# Tuning a minibinder against a Shewanella epimerase/dehydratase

The target is an NAD-dependent epimerase/dehydratase family protein from Shewanella, possibly a single domain of it.

Target sequence: MNAAIIGSTGLVGQALLKALLASGQYQRIWLVGRRSPEISDSGDTTVTVSQCELNDIGELSPPFHIDHCYSSLGTTLKQAGSQAQFIAVDKTAVLAFVQLCKAKVNLVITALGANPDSRVFYNRIKGETEQALASYCRQHQCKLVLFQPSLLLGARPHSRKLEDLGQTIMPHLRAVMVGKLRQYQPIEADIVAKSMLLHSQLLLNKPISTVSNLDMLALRGS

Starting minibinder, 89 residues: GLTPEEKAEAQELKADTIDFADQIIIHVRAAAKASGDPGMTRLVERLEELKEELEDELDAGELTVDFVNDLAEDYVAKFIKALEDYAAQ

Folding the sequences together gives this model.
């Protein structure tokens, strides 16, 4: 089987690439993005990297047939610097990549609270992205699995101190998010990656599936 | 004095520290809205006050990596205290 990943240098994307390589499930993996990730041990898997600006995804051609398309691409409004740039990354580039790959199964991270009718810009664009992906996959008879994590915790590239402080505050955040609020608990990037890999291995009965933050958190015990 | 590289590093760490606090507040606010609990709304307000104090202290001192790290540690401890106080209610 062959996979493609957009966003492999991001928080979840690095964990995802590691999980896919460790699984032994793929003969070839295609990575698309502005940067190439570090790859310490690919085993028997061939990893091919296409570096491009996200606006130029449509100019690429897949180097091989793609069975599973993974998107861990995403940004924040603050990091993007504008609403237009946020849409370009979180919606436009993600949709372009899925269309480029023509995979039968698409595994895409969006967010808790994704809703195309939301008054909150972030939630609305995430929801519009889910809607556009679902429409594409229905039209082309491919499967879509949407992953909706809450606050992601993991490496912070410029501060080991902030990374350590994130781990320190984590149990306290979880302690205030109990009962029906458990869905808001922060989640580790490797748990999201584990969930994406697991769902790539399932027999999908529905054309469109949603995996909630709470569904993913249940994997922490396994 | 600090080199240009050291000043840039401290400025980047300041921005990262503020973003770290913002992300926590945004997620607690979403939970507070879903809960309808006035106590959790007050928790959000306390975290926002603490973030404003952090920003004021970051602006008042000489901006070094050690200074930013010390403040980050202090204010995470204050965030934790606020979370614990809410959980004890």
């Amino acid at each position: 089987m062959n996979a493609a990943i957009i966003g492999s240098t991001g928080l979840v994307g690095q964990a995802l690439l590691k999980a896919l390589l460790a699984s032994g499930q793929y003969q070839r993996i295609w990575l698309v993005g502005r940067r190439s990730p570090e790859i310490s041990d690919s085993g028997d898997t061939t990893v091919t990297v296409s570096q491009c600006e996200l606006n130029d995804i449509g100019e690429l051609s897949p180097p091989f047939h793609i069975d599973h398309c993974y998107s861990s691409l995403g940004t924040t409004l603050k990091q993007a610097g504008s609403q237009a740039q946020f849409i370009a990354v979180d919606k436009t580039a993600v949709l372009a990549f899925v269309q480029l790959c023509k995979a039968k199964v698409n595994l895409v991270i969006t967010a808790l609270g994704a809703n195309p009718d939301s008054r909150v810009f972030y939630n609305r664009i995430k929801g519009e992205t889910e809607q556009a992906l679902a429409s594409y996959c229905r039209q082309h008879q491919c499967k879509l699995v949407l992953f909706q994590p809450s606050l992601l915790l993991g490496a912070r590239p410029h501060s080991r101190k902030l990374e350590d402080l994130g781990q320190t505050i984590m149990p306290h955040l979880r302690a205030v998010m109990v009962g029906k609020l458990r869905q808001y608990q922060p989640i580790e990037a490797d748990i999201v990656a584990k969930s994406m890999l697991l769902h790539s291995q399932l027999l999908l009965n529905k054309p469109i599936s949603t995996v909630s933050n709470l569904d993913m958190l249940a994997l922490r015990g396994s | 004095g600090l080199t240009p590289e050291e000043k840039a590093e401290a400025q980047e760490l300041k921005a990262d520290t503020i973003d770290f606090a913002d992300q926590i507040i945004i997620h607690v606010r979403a939970a507070a809205k879903a809960s309808g609990d006035p106590g959790m709304t007050r928790l959000v307000e306390r975290l926002e006050e603490l973030k404003e104090e952090l920003e004021d202290e970051l602006d008042a001192g000489e901006l070094t990596v050690d200074f930013v790290n010390d403040l980050a540690e202090d204010y995470v401890a204050k965030f934790i205290k606020a979370l614990e106080d809410y959980a004890a209610q």

The site is largely hydrophobic. Target L162, L165, I169, L173 and V176 form a helical surface, met by F20 and I24 from binder helix 1 and V76, F79, I80, L83 and Y86 from helix 3. Further along helix 1, the binder reaches target S150, L151, M177, L181 and Y184. Binder D22 and E73 form salt bridges with target K78 and K161, respectively.

All structures and binding outcomes here are computed predictions, not measurements. Each variant is built on the current lead, initially the starting design, and every substitution is in the binder.

## F20W

On this prediction, F20W would make binding no different. Binder F20 lies against target R156, L162, L165 and G166. The larger indole keeps L165 and G166 but trades the others for target I169, which binder V76 stops touching. The extra bulk seems only to redistribute the packing, and F20 stays.

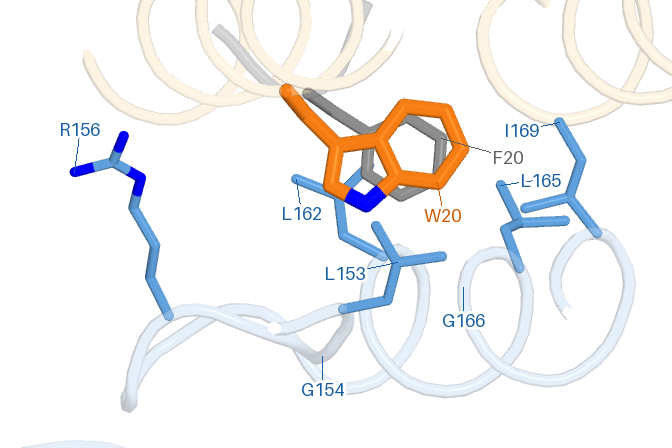
F20W among target R156, L162, L165, G166 and I169, with the old side chain gray, the new one orange and target residues blue. Only one of the repeated predictions is pictured each time, with dashes for its possible hydrogen bonds; the discussion ignores those that don't recur across predictions.

## F79W

Applied to the current lead, F79W is computed to be binding-neutral. Either ring reaches from helix 3 to target I169. Elsewhere, binder T17 gains target L162, binder H27 exchanges target S150 for Y184, and binder M40 leaves target V176. These shifts may cancel out, and F79 is retained.

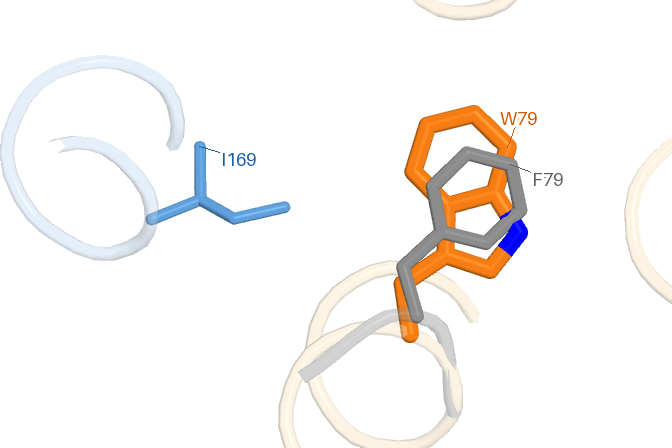
F79W beside target I169.

## T17V + A31L

According to the prediction, the T17V + A31L variant binds the target worse than the current lead. Both helix 1 positions add hydrophobic contact: V17 settles against target L162, which threonine only grazes, and L31 adds target L181 to alanine's partners, M177 and Y184.

However, binder F20 loses target L165, and binder M40 loses target V176 and L181. The new packing may come at the expense of the existing fit, though this pair alone cannot show which substitution is responsible. Neither is kept.

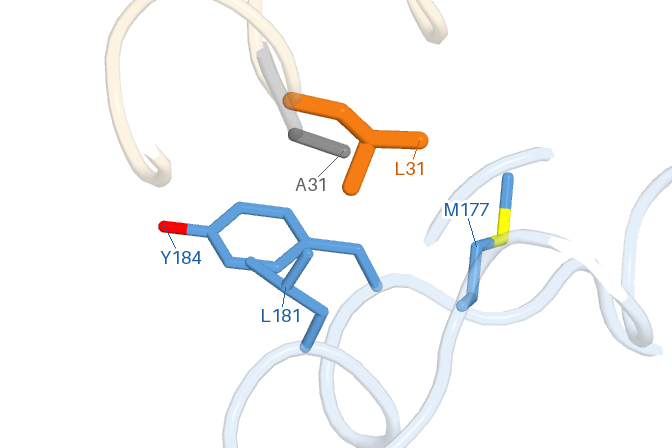
A31L with target M177, L181 and Y184.

## A31L

Set against the current lead, A31L alone underperforms in predicted binding. Leucine meets the same target residues as alanine, M177 and Y184. Meanwhile, binder D22 loses its salt bridge to target K78, and binder H27 and M40 slip off target S150 and V176. The likely reading is that alanine already fills the space and leucine pushes the surfaces out of alignment. A31 stays.

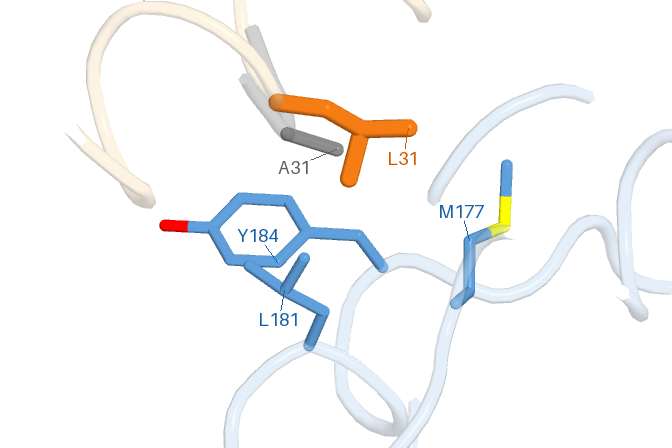
The single substitution A31L near target M177, L181 and Y184.

## Y86H

With Y86H, the modelled affinity stays about where it was. Near the end of helix 3, either ring rests on target V176, so tyrosine does not appear essential. Binder M40 loses target V176 and L181 without evident cost, suggesting that its contacts alone do not explain the A31L results. The lead is unchanged.

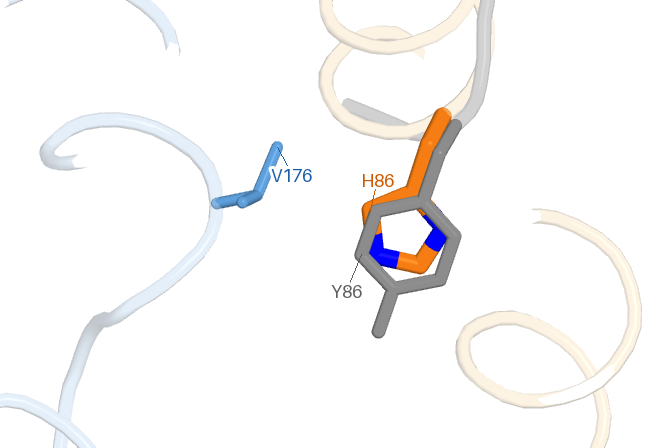
Y86H next to target V176.

## E73P

E73P is predicted to leave binding much the same. The salt bridge from helix 3 to target K161 disappears, while proline contacts target L165 and binder T17 picks up target L162. Either the new packing compensates or the bridge contributes little. Proline usually destabilizes helices, so I would read this tolerance cautiously. It is not adopted.

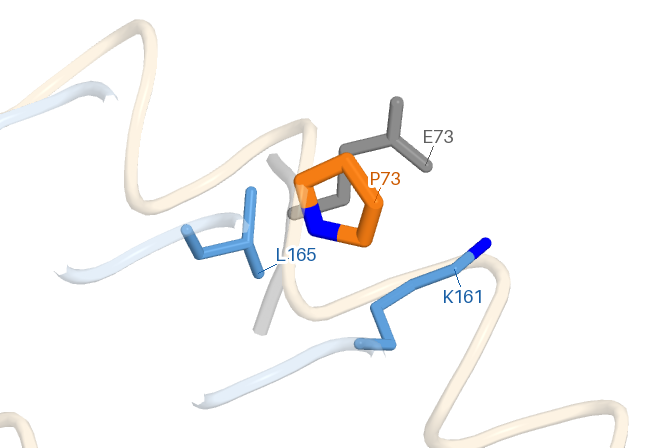
E73P with target K161 and L165.

## E73D

On the current lead, E73D is binding-neutral in the model. The shorter aspartate preserves the salt bridge and also sits against target K161. Together with the proline result, this suggests a permissive position. E73 remains.

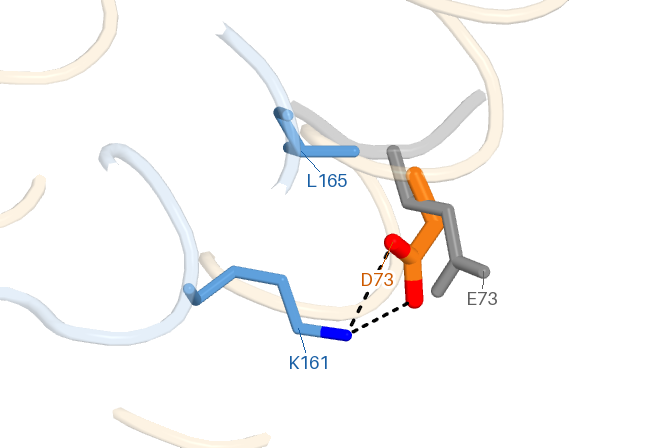
E73D with target K161 and L165.

## Q11E + A30P

The Q11E + A30P variant is expected to bind about as well as the current lead. Position 11, early in helix 1, has no lasting target contact in either form. Binder A30 rests on target Y184, whereas proline only brushes it. Binder A34 gains a backbone hydrogen bond to target K180 and binder M40 loses target V176, plausibly an even trade. Neither substitution carries forward.

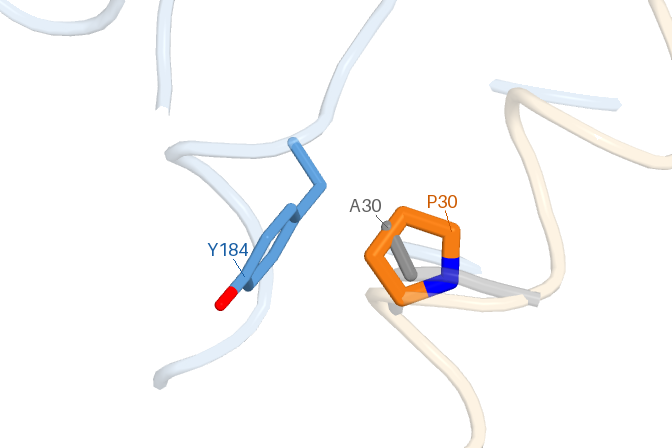
A30P beside target Y184.

## H27N

Compared with the current lead, H27N comes out ahead in predicted binding. The helix 1 histidine lies against target S150 and L151 and hydrogen-bonds to the L151 backbone. Asparagine still contacts L151, but its hydrogen bonds go to target S150 and the backbone of Y184.

A compact amide can both donate and accept hydrogen bonds, which probably suits this polar spot within a hydrophobic site and lets it link two separate stretches of the target chain. H27N becomes the current lead.

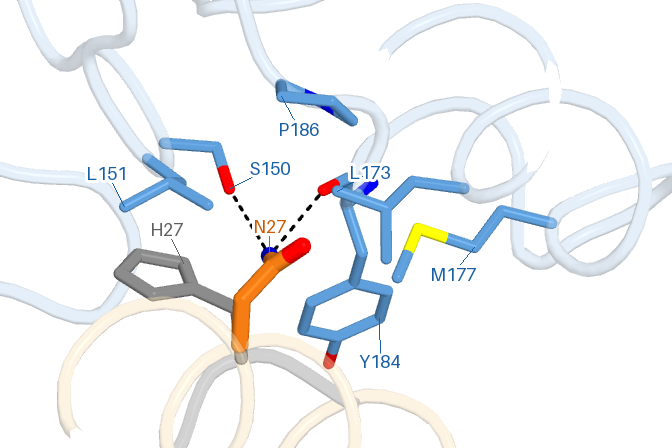
H27N surrounded by target S150, L151, L173, M177, Y184 and P186.

## I24A + V28L

With I24A + V28L, predicted affinity falls sharply. In the lead, binder I24 extends from helix 1 onto target I169 and L173; alanine hardly reaches L173. A turn away, L28 firms up a contact with target M177 that is marginal for valine.

Binder Q23, A31 and F79 also gain contacts, but binder I80 and L83 both lose target I169. I suspect that hollowing out the packing around I169 outweighs the gains, although V28L could share the blame. Both are dropped.

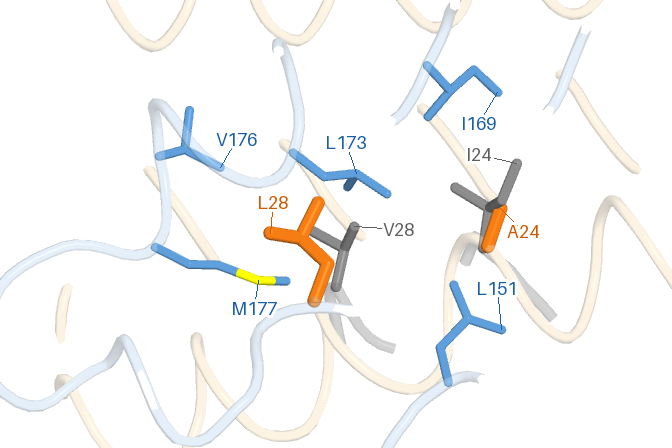
I24A + V28L facing target L151, I169, L173, V176 and M177.

## A30Y

On this prediction, A30Y would weaken binding. Tyrosine maintains the helix 1 contact with target Y184 and adds a hydrogen bond to target N123, while binder Q23 and N27 gain target L151 and M177, respectively. These contacts do not explain the decline. A30 stays.

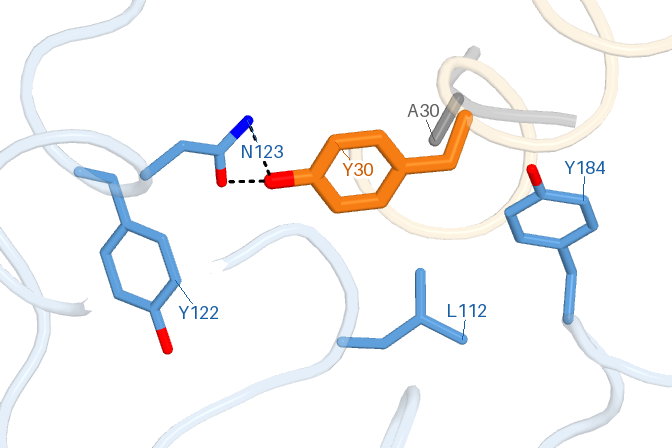
A30Y near target L112, Y122, N123 and Y184.

## D16Q

Applied to the current lead, D16Q has no clear effect on computed binding. This helix 1 aspartate only skims target R156, H158 and L162, and glutamine is similarly loose against H158, S159 and L162. Binder E73 gains target L165. With no firm partner, the charge at 16 seems to matter little, and the lead stands.

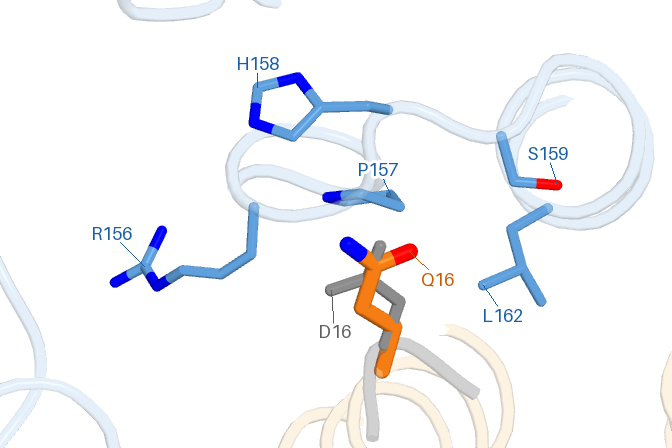
D16Q alongside target R156, H158, S159 and L162.

## I25V + L47M

According to the prediction, the I25V + L47M variant binds better than the current lead. Neither position, 25 in helix 1 or 47 in helix 2, makes sustained target contact before or after.

The differences appear elsewhere. Binder I18 now leans on target K78, and binder D19 contacts and hydrogen-bonds to target T76, while binder D22 gives up its salt bridge to K78. Repacking within the binder may adjust how helix 1 meets the target, but neither substitution can be credited separately. Both join H27N in the current lead.

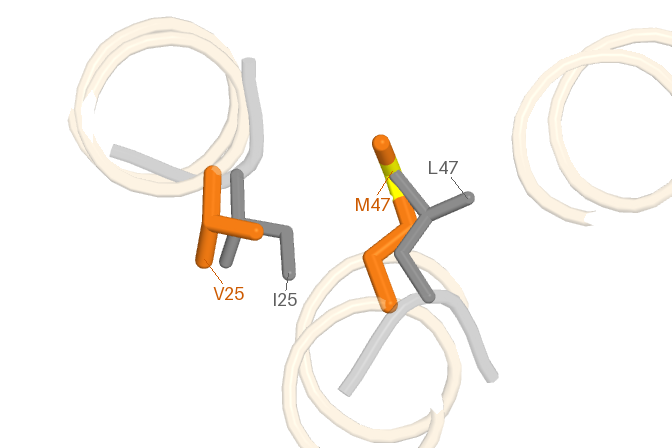
I25V + L47M in the binder, with no target residue near enough to be shown.

## I24V + I80W

Against the current lead, I24V + I80W falls far short in predicted binding. In the lead, binder I24 covers target I169 and L173 from helix 1, and binder I80 covers target T168, I169 and H172 from helix 3.

The variant cannot be placed reliably on the target, so its contacts are unknown. Valine could leave a gap, tryptophan could crowd the target helix, or both. The two isoleucines stay.

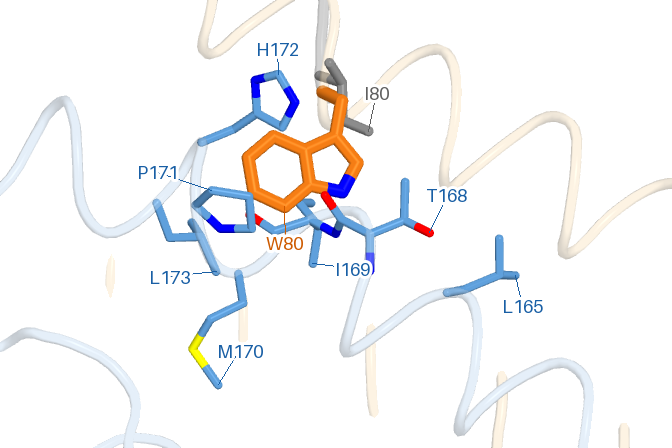
I80W, with the variant overlaid on the earlier design's pose, near target T168, I169, H172 and L173.

## D19E + A72L

With D19E + A72L, the computed affinity drops steeply. Binder D19 hydrogen-bonds to target T76 and contacts target K78 and Q79. The longer glutamate still touches T76 and Q79 but loses the hydrogen bond and K78.

On helix 3, L72 presses onto target L162 and L165, which alanine scarcely reaches. Binder F20 loses target R156 and L165, and binder Q23 loses target T76. Poorer polar geometry at 19 and competition between L72 and F20 are both plausible causes. Neither substitution is kept.

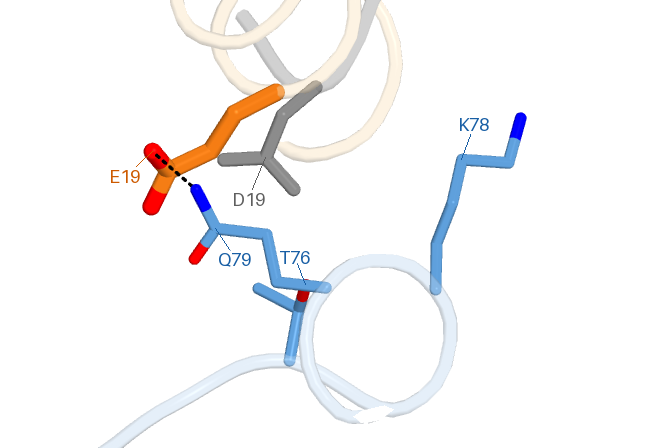
D19E with target T76, K78 and Q79.

## V76E + F79M

V76E + F79M is predicted to make binding weaker. On helix 3, binder V76 covers target L165 and I169. Glutamate keeps L165 but leaves I169 and hydrogen-bonds to target T168, while M79 touches I169 as phenylalanine does.

Despite some gains elsewhere, binder F20, I24 and A31 lose target R156, L173 and M177, respectively. Placing a carboxylate on a hydrophobic surface may cost more than a hydrogen bond repays, though the methionine's effect is not isolated. The lead is unchanged.

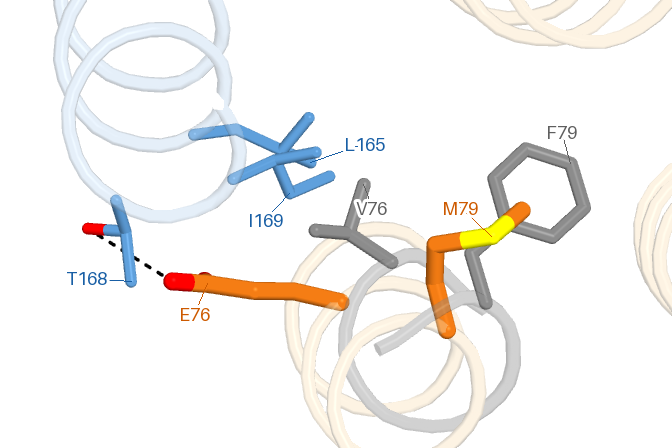
V76E + F79M against target L165, T168 and I169.

## The final design: I25V + H27N + L47M

The best design overall carries I25V + H27N + L47M. It is predicted to bind far better than the starting design, with a confidently modelled interface.

Final sequence: GLTPEEKAEAQELKADTIDFADQIVINVRAAAKASGDPGMTRLVERMEELKEELEDELDAGELTVDFVNDLAEDYVAKFIKALEDYAAQ

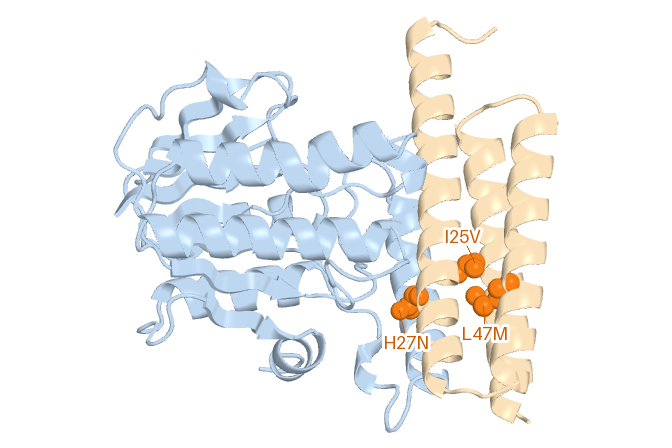
The whole final complex, with the target pale blue, the binder pale orange and the side chains changed from the start as orange spheres.

## What this target wants from a binder

The predictions favor continuous hydrophobic cover over the target surface from L162 to V176, centered on I169 and supplied by binder F20, I24, V76, F79, I80 and L83. Aromatics suit 20 and 79, where tryptophan offers no advantage over phenylalanine, and branched aliphatics suit the rest.

Along binder helix 1, they favor asparagine at 27 to link target S150 and Y184, and small residues at 30 and 31. They also favor V25 with M47 away from the interface, a pairing that comes with a hydrogen bond from binder D19 to target T76. Binder positions 11, 16, 73 and 86 tolerate the substitutions tried.

On the same computed evidence, avoid tyrosine at 30 and leucine at 31. Be wary of shrinking I24, since both variants that do so fare far worse, although each carries a second substitution. V28L, I80W, D19E, A72L, V76E and F79M are likewise suspect only as members of pairs. Added contacts are a poor guide by themselves, so check what each new side chain displaces.